# Side-chain swaps in a nanobody directed at Hcp

The target is Hcp, the type VI secretion system tube protein of Gammaproteobacteria.

Target sequence: MAYDSYMQVSNGIEGESTAKGYEKWIKLYSYSFSSSNPSTVSSGSTGLSSGRTSVSSFSCTMKREKATPQLFGFMTSGQHIDKIIVHLTKNVGAKGAVQKPFEIYTFDNCLVEHVDWSGSGGEDEPFSNVSFAYAKVTVHYEQQDTKGGTVGKPVEASFDQTTVEVA

Starting nanobody, numbered sequentially rather than by an antibody scheme: EVQLVESGGGVVQPGRSLRLSCAASGFTFSDYDMHWVRQAPGKGLEWIGNILYYGDTLYNPSLKSLVTISRDDSTNTLYLQMNSLRAEDTAIYYCARADVGSRWGNADYWGKGTLVTVSS

Structure prediction before any mutation:
């Protein structure tokens, strides 16, 4: 079952998507971020303890479009991005249906860490890898039936790096 | 029938705050993104911001420090809080409904608008 990923960036950064429902979003061709909380096992005891949670940057791949140099400009100037929103959705542009994403990532208080400028002859168009640091991430998931209708209550969790360090 | 009715407009002095409401009916409000858009006299439409169906907000960068958008799905009501109003904020304020992810230019239903006049 195929799905699409779209990203919206605040602070006036617009993409070139023409997909219905995601006009001027940035289509993502890959994305990743991860989190971990390592465990510690003492060699002289039976104790097991958890460490401090850490999260990776949010990394993605996008086609070269007008948003790419804007993201580069934010990176080189250190400008803050208030919010980055990623939707994972199926059947974008399906006629007559209200199409909700089944998974949403929201990154608050972001900085652009990386924008690459690469390409290869023989490809239809160039792509860029882009990554972001963020203060907080929220994951929102909605179980859907086979027709795209929501099943049950949404499930949500978040992690705020700033409050964990202070507390 | 889909209806969007804005209210809360009027004459207000510079520096004051104002909250606008948009009452929605005829559709499942919690399934849609909602937008606020304004039009100053003699000017084109200016997007203020939106609130997504699940509650995230995005704002026009030029207005982000002055406005807050919220929604109450239990009363089917969209709100725009505006602070530190200036004469250039005089405009007709519209609420608009959009499919999830859609920009305001693709909104399918609009209210009739409510006039806000900022004058001393």
């Amino acid at each position: 079952m195929a799905y699409d990923s779209y990203m919206q960036v605040s602070n006036g950064i617009e993409g070139e998507s023409t997909a219905k429902g995601y006009e001027k979003w940035i289509k993502l061709y890959s994305y990743s971020f991860s989190s971990s909380n390592p465990s510690t096992v003492s060699s002289g005891s039976t104790g097991l303890s958890s460490g401090r949670t850490s999260v990776s940057s949010f990394s993605c791949t996008m086609k070269r479009e007008k948003a790419t140099p804007q993201l580069f400009g934010f990176m080189t100037s250190g400008q803050h991005i208030d919010k980055i929103i990623v939707h994972l959705t199926k059947n974008v542009g399906a006629k007559g249906a209200v199409q909700k994403p089944f998974e949403i990532y929201t990154f608050d208080n972001c900085l652009v860490e990386h924008v690459d400028w690469s390409g290869s002859g023989g490809e239809d168009e160039p792509f860029s890898n882009v990554s972001f640091a963020y203060a907080k991430v929220t994951v929102h998931y909605e179980q859907q039936d086979t027709k795209g209708g929501t099943v049950g209550k949404p499930v949500e969790a978040s992690f705020d790096q700033t409050t964990v360090e202070v507390a | 029938e889909v209806q969007l009715v804005e209210s809360g407009g009027g004459v207000v002095q510079p520096g004051r705050s104002l909250r606008l409401s948009c009452a929605a009916s005829g559709f499942t409000f919690s399934d849609y993104d909602m937008h606020w858009v304004r039009q100053a006299p003699g000017k084109g439409l200016e997007w203020i911001g939106n609130i997504l169906y699940y509650g995230d907000t995005l704002y026009n960068p030029s207005l982000k420090s002055l406005v807050t958008i919220s929604r109450d799905d239990s009363t089917n009501t969209l709100y725009l809080q505006m602070n530190s109003l200036r004469a250039e904020d005089t405009a007709i304020y519209y609420c608009a409904r959009a499919d999830v992810g859609s920009r305001w230019g693709n909104a399918d239903y609009w209210g009739k608008g409510t006039l806000v006049t900022v004058s001393s």

All structures and binding changes are computed rather than measured, and reflect how a structure prediction model judges each variant's interface.

1. If Tyr54Phe is tested, it should come out far behind the starting nanobody, which remains the template, meaning the best design so far. Tyr54, in the binder's CDR2, rests against target Ile104, whereas the phenylalanine variant cannot be placed reliably on Hcp. Only a hydroxyl is removed, and that packing contact does not explain so large a loss.

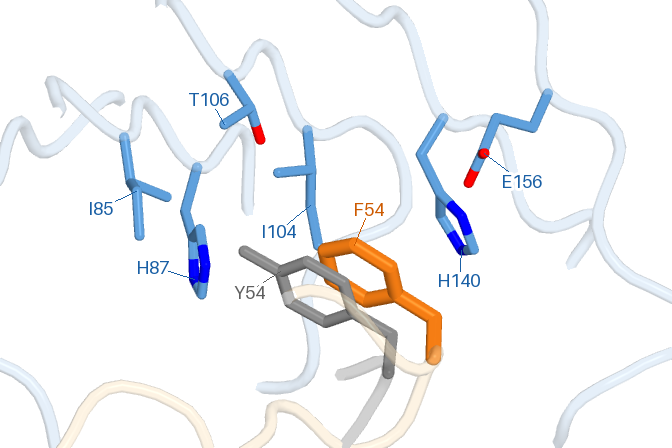
Tyr54Phe, with the old side chain in gray, the new one in orange, and target residues including His87, Ile104 and Thr106 in blue. Dashes in these pictures mark polar contacts in a single prediction; the text goes by what most predictions agree on, which may be fewer bonds.

2. The complex between Hcp and the Tyr54Arg variant is predicted to hold together far less tightly than that of the template. No dependable binding arrangement emerges. A flexible, charged side chain is plausibly a poor replacement for a ring lying against the nonpolar target Ile104.

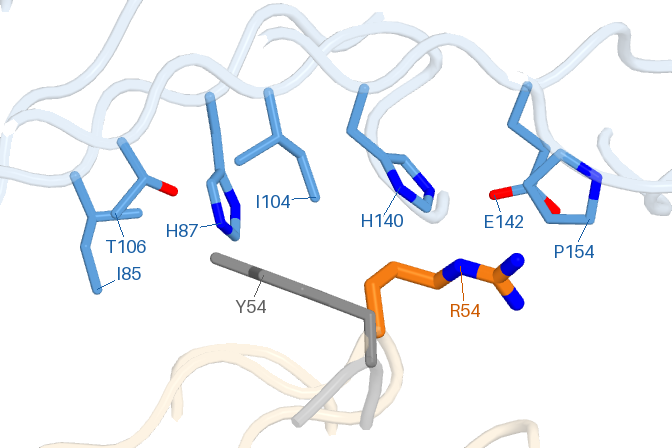
Tyr54Arg beside target Ile104, His140 and Glu142.

3. With Thr57Ser, the modelled interaction is essentially undisturbed, and the template is kept. Thr57 in CDR2 forms a backbone hydrogen bond to target Lys83, which serine only grazes. Binder Tyr32 and Arg103 also lose their packing against target Val98 and Lys24, respectively, so these three contacts appear to be dispensable here.

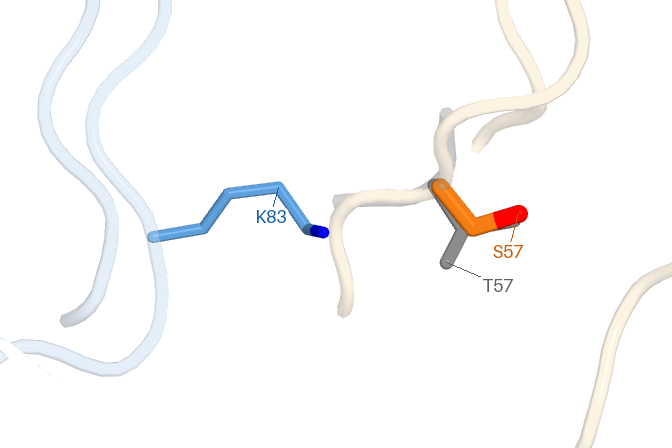
Thr57Ser next to target Lys83.

4. Per the model, binding after Arg103Gln moves sharply upward relative to the template. In CDR3, arginine lies against target Gln8 and Lys24 and hydrogen-bonds to the Lys24 backbone. Glutamine keeps the Lys24 packing but bonds to the backbone of target Glu23, while binder Leu52 loses its packing against target Ile85. A shorter, neutral donor may fit this edge better and avoids placing a positive charge beside a lysine. This design becomes the template.

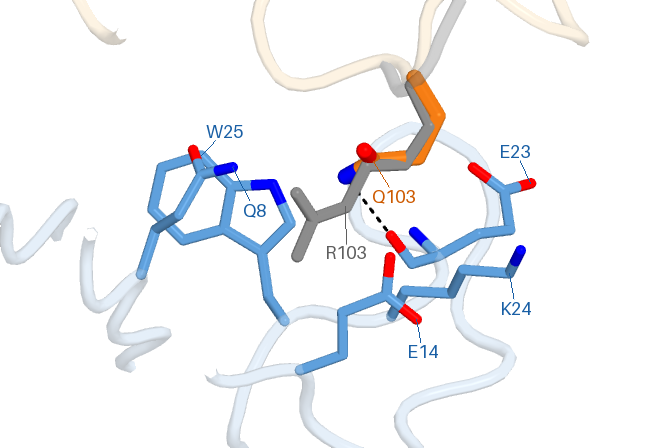
Arg103Gln among target Gln8, Glu23, Lys24 and Trp25.

5. The likely effect of Tyr53Trp is that predicted binding gets much weaker. Tyr53 in CDR2 fits against target Lys100, Pro101, Ile104 and Glu142, and hydrogen-bonds to the last of these. With tryptophan the model finds no convincing complex, perhaps because the larger ring cannot reproduce both the fit and the bond.

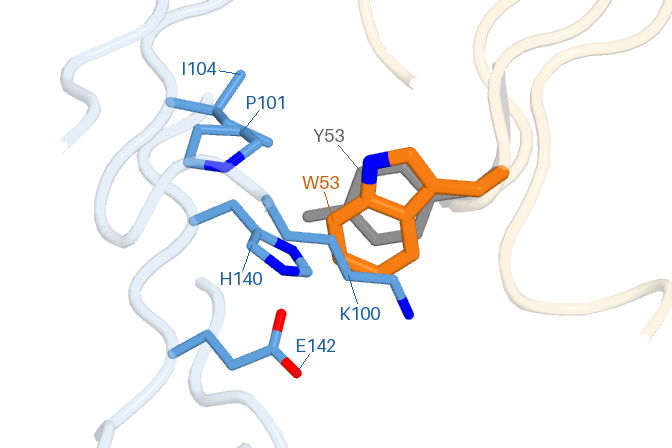
Tyr53Trp with target Lys100, Pro101, Ile104 and Glu142.

6. Once Tyr54Leu is introduced, the nanobody is expected to become a far weaker binder. The template's ring touches target Ile104, but the leucine variant has no trustworthy placement. Hydrophobic character alone is apparently insufficient at this position.

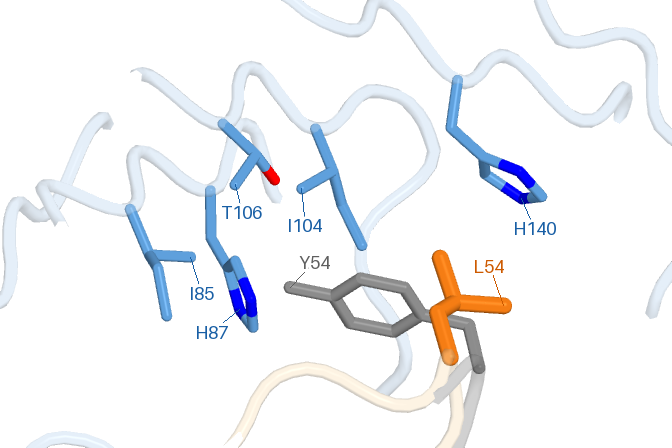
Tyr54Leu near target Ile85, His87 and Ile104.

7. If Leu52Phe is tested, it should come out ahead of the template. Leu52 in CDR2 only brushes target Ile85 and His87, whereas phenylalanine packs against both and reaches target Trp25. The broader aromatic side chain probably fills space over these strands that leucine leaves open. The swap is carried forward, making Arg103Gln + Leu52Phe the template.

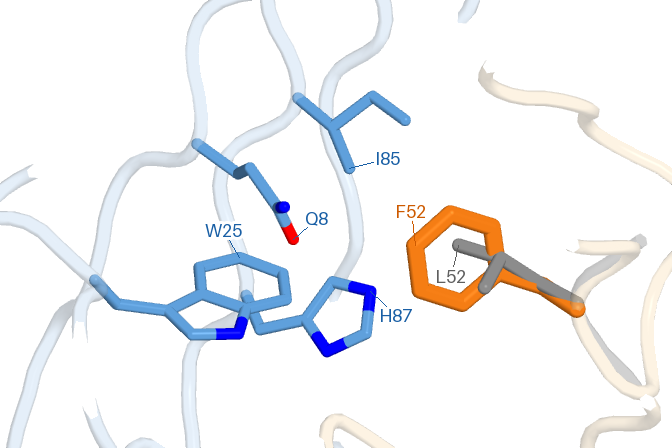
Leu52Phe facing target Gln8, Trp25, Ile85 and His87.

8. The complex between Hcp and the Tyr54Trp variant is computed to be much looser than that of the template. In this template, Tyr54 hydrogen-bonds to target His87 as well as touching target Ile104. Tryptophan leaves the binding mode uncertain, possibly because its fused rings are too bulky for the site.

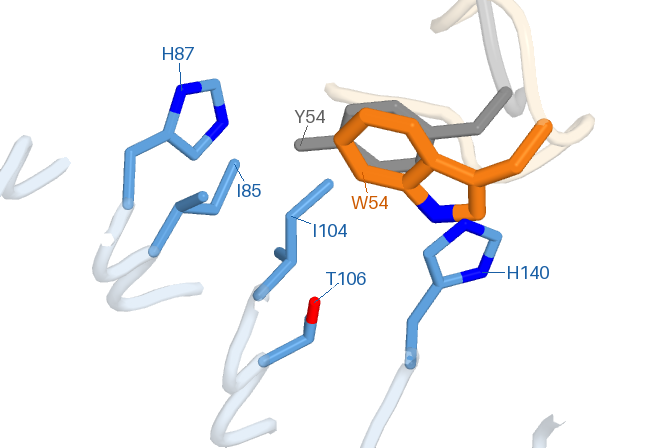
Tyr54Trp alongside target His87, Ile104 and His140.

9. Due to Gly101Thr, the predicted interaction is severely undermined. Gly101 in CDR3 makes a backbone hydrogen bond to target Trp25, while threonine makes only glancing contact with that residue and its surroundings. Binder Ser102 and Gln103 lose their bonds to the backbones of target Gly21 and Glu23, and binder Asp31 loses its packing against target Val98. The loop may need glycine's small size or flexibility to lie close to the target.

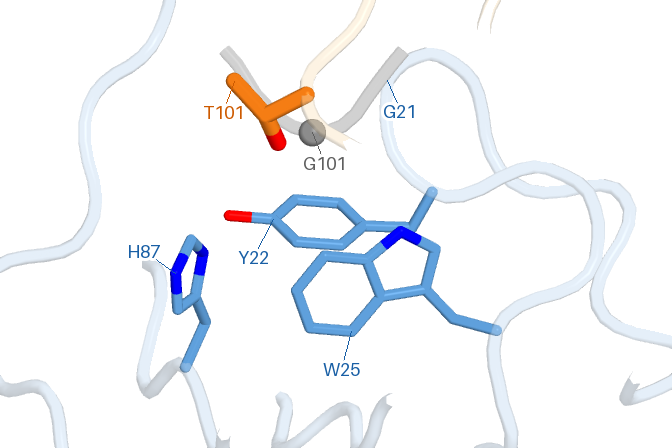
Gly101Thr amid target Gly21, Tyr22, Trp25 and His87.

10. Per the model, binding after Tyr53Lys moves steeply downward from the template. Tyrosine contacts target Lys100, Pro101 and Glu142, hydrogen-bonding to the glutamate, but the lysine variant yields no reliable complex. Although lysine could in principle pair with Glu142, it lacks the ring's flat surface and may be repelled by target Lys100.

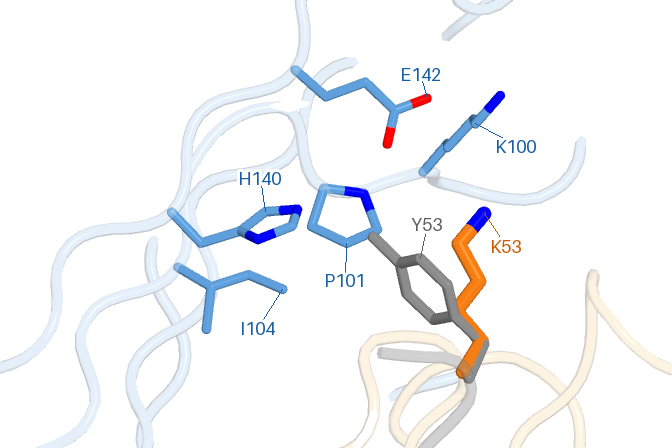
Tyr53Lys beside target Lys100, Pro101 and Glu142.

11. The likely effect of Ser102Leu is that modelled binding gets far weaker. Ser102 in CDR3 shares a backbone-to-backbone hydrogen bond with target Gly21, which leucine exchanges for simple packing. Binder Asp31, Thr57 and Gln103 also lose contacts with target Val98, Lys83 and Lys24, respectively. The added bulk seems to disturb how the nanobody sits, even though the original bond involves no side chain.

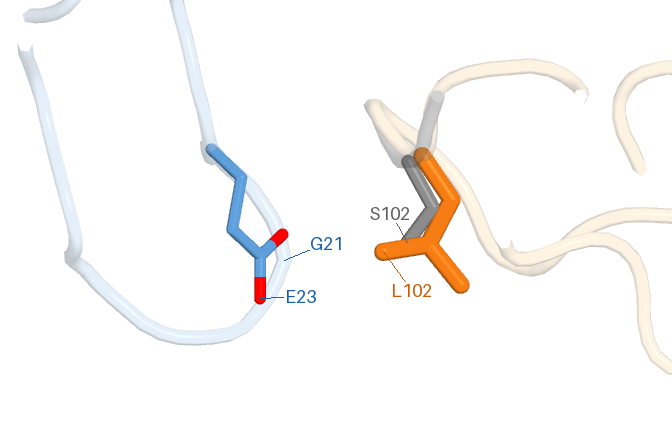
Ser102Leu near target Gly21 and Glu23.

12. Once Asp31Val is introduced, the nanobody is predicted to become a weaker binder. Asp31 in CDR1 lies against target Val98 and Lys100 and forms a salt bridge with the lysine. Valine scarcely reaches Lys100 and has no charge to pair with it, which probably accounts for the decline.

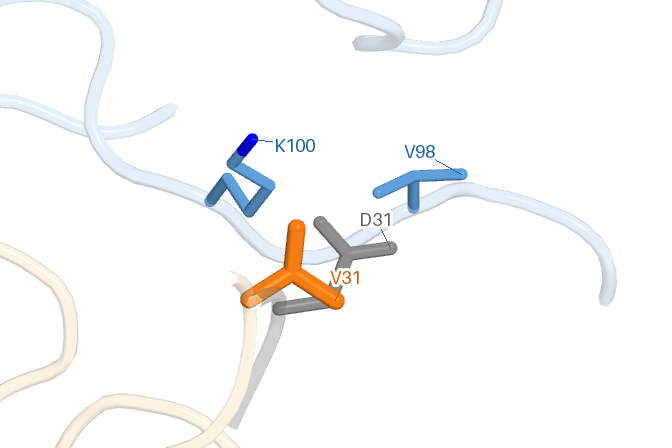
Asp31Val with target Val98 and Lys100.

13. If Tyr54Ile is tested, it should come out about level with the template, which is retained. Isoleucine gives up the hydrogen bond to target His87 but keeps contact with target Ile104 and adds target His140. Binder Tyr53 regains its packing against Ile104, while the salt bridge from binder Asp56 and the bond from binder Thr57 to target Lys83 are lost, as is the packing of binder Asp31 against target Val98. New packing may offset these losses, so neither ring nor hydroxyl is strictly required. The contacts do not explain why leucine, tried on an earlier template, fares so differently.

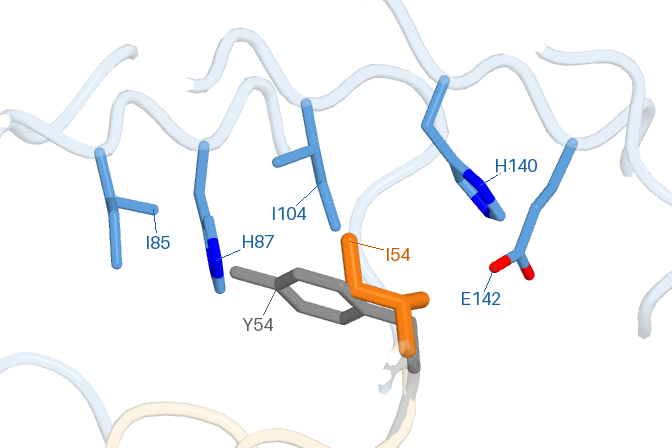
Tyr54Ile among target His87, Ile104 and His140.

14. The complex between Hcp and the Thr57Tyr variant is expected to be about as tight as that of the template, and the swap is not adopted. Packing against target Lys83 replaces the backbone hydrogen bond to it. Binder Tyr54 gains packing against target His87, while binder Asp31 loses it against target Val98. Together with the serine design, this suggests that position 57 tolerates quite different sizes.

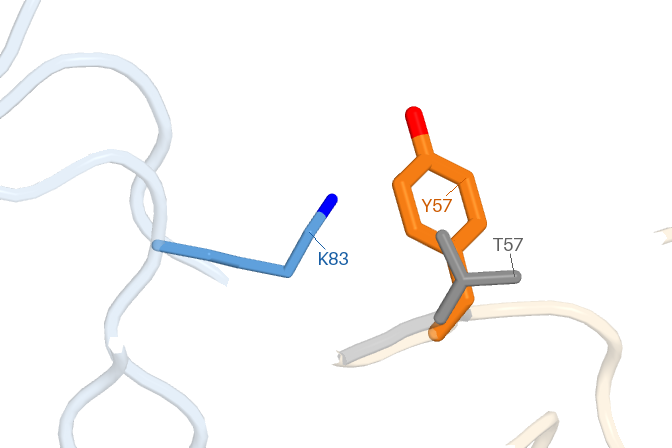
Thr57Tyr beside target Lys83.

15. Due to Phe52Gln, the computed interaction is undermined. Phenylalanine covers target Trp25, Ile85 and His87, whereas glutamine only skims target Gln8 and Ile85. Binder Tyr53 gains packing against target Ile104, but binder Tyr54 and Thr57 lose their hydrogen bonds, and binder Asp31 its contact with target Val98. As with leucine, the inference is that this patch is better served by an aromatic ring.

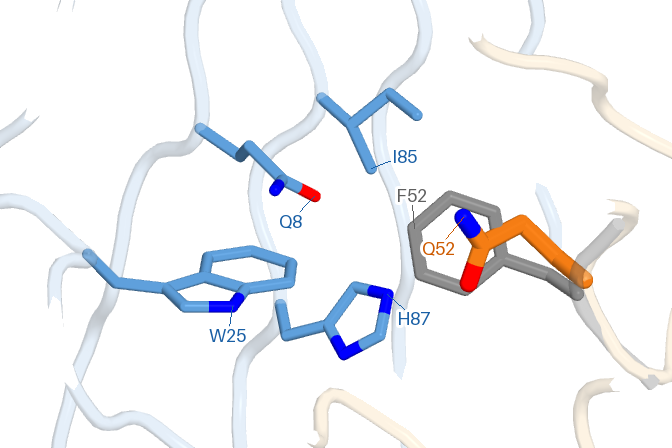
Phe52Gln facing target Gln8, Trp25, Ile85 and His87.

16. Per the model, binding after Asp56Phe drops far below that of the template. Asp56 in CDR2 forms a salt bridge with target Lys83, hydrogen-bonds to target Thr106 and rests against target Ile85. The phenylalanine variant cannot be positioned with confidence, plausibly because the ring adds bulk while supplying neither polar interaction.

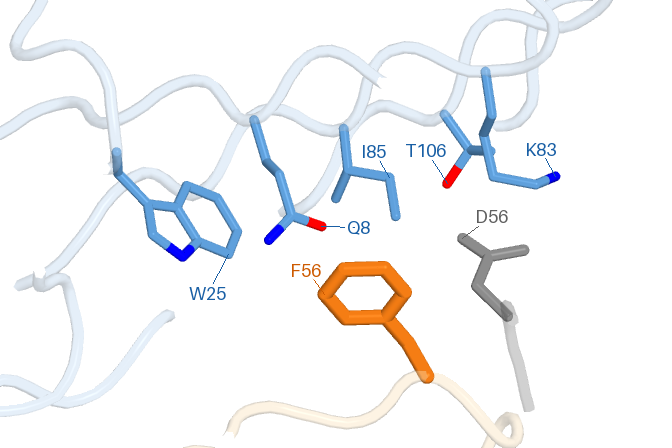
Asp56Phe near target Lys83, Ile85 and Thr106.

The best design overall is Arg103Gln + Leu52Phe, which has a confidently modelled interface and is predicted to bind far better than the starting nanobody.

Final sequence: EVQLVESGGGVVQPGRSLRLSCAASGFTFSDYDMHWVRQAPGKGLEWIGNIFYYGDTLYNPSLKSLVTISRDDSTNTLYLQMNSLRAEDTAIYYCARADVGSQWGNADYWGKGTLVTVSS

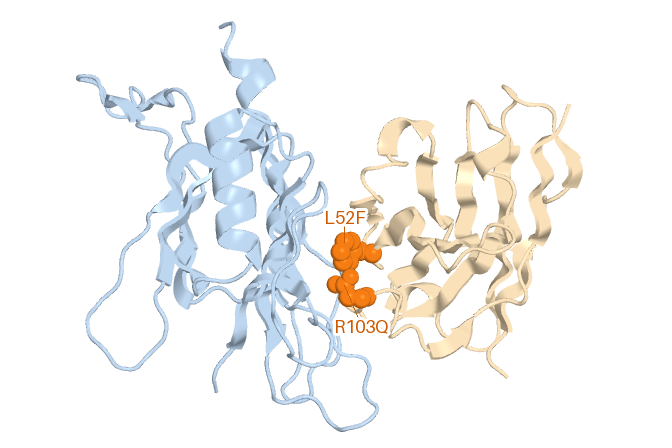
The whole final complex, with Hcp in pale blue, the nanobody in pale orange, and the side chains introduced by Arg103Gln + Leu52Phe as orange spheres.

The predictions favor a binder that covers the Hcp strands with CDR2 and lays CDR3 close along target Gly21 to Trp25. In CDR2, they prefer phenylalanine at 52 against target Trp25, Ile85 and His87, tyrosine at 53 bonded to target Glu142, and aspartate at 56 engaging target Lys83 and Thr106. Binder position 54, against target Ile104, accepts tyrosine or isoleucine, while 57 is permissive. In CDR3, the preference is for glycine at 101 and serine at 102, which preserve backbone hydrogen bonds, and for neutral glutamine over arginine at 103. In CDR1, aspartate at 31 suits target Lys100.

The same predictions argue against adding bulk at binder positions 101 and 102, replacing either aspartate with a nonpolar residue, or giving up the ring at 52. They also disfavor tryptophan and lysine at 53, and phenylalanine, arginine, leucine and tryptophan at 54, where chemical resemblance is a poor guide to the outcome.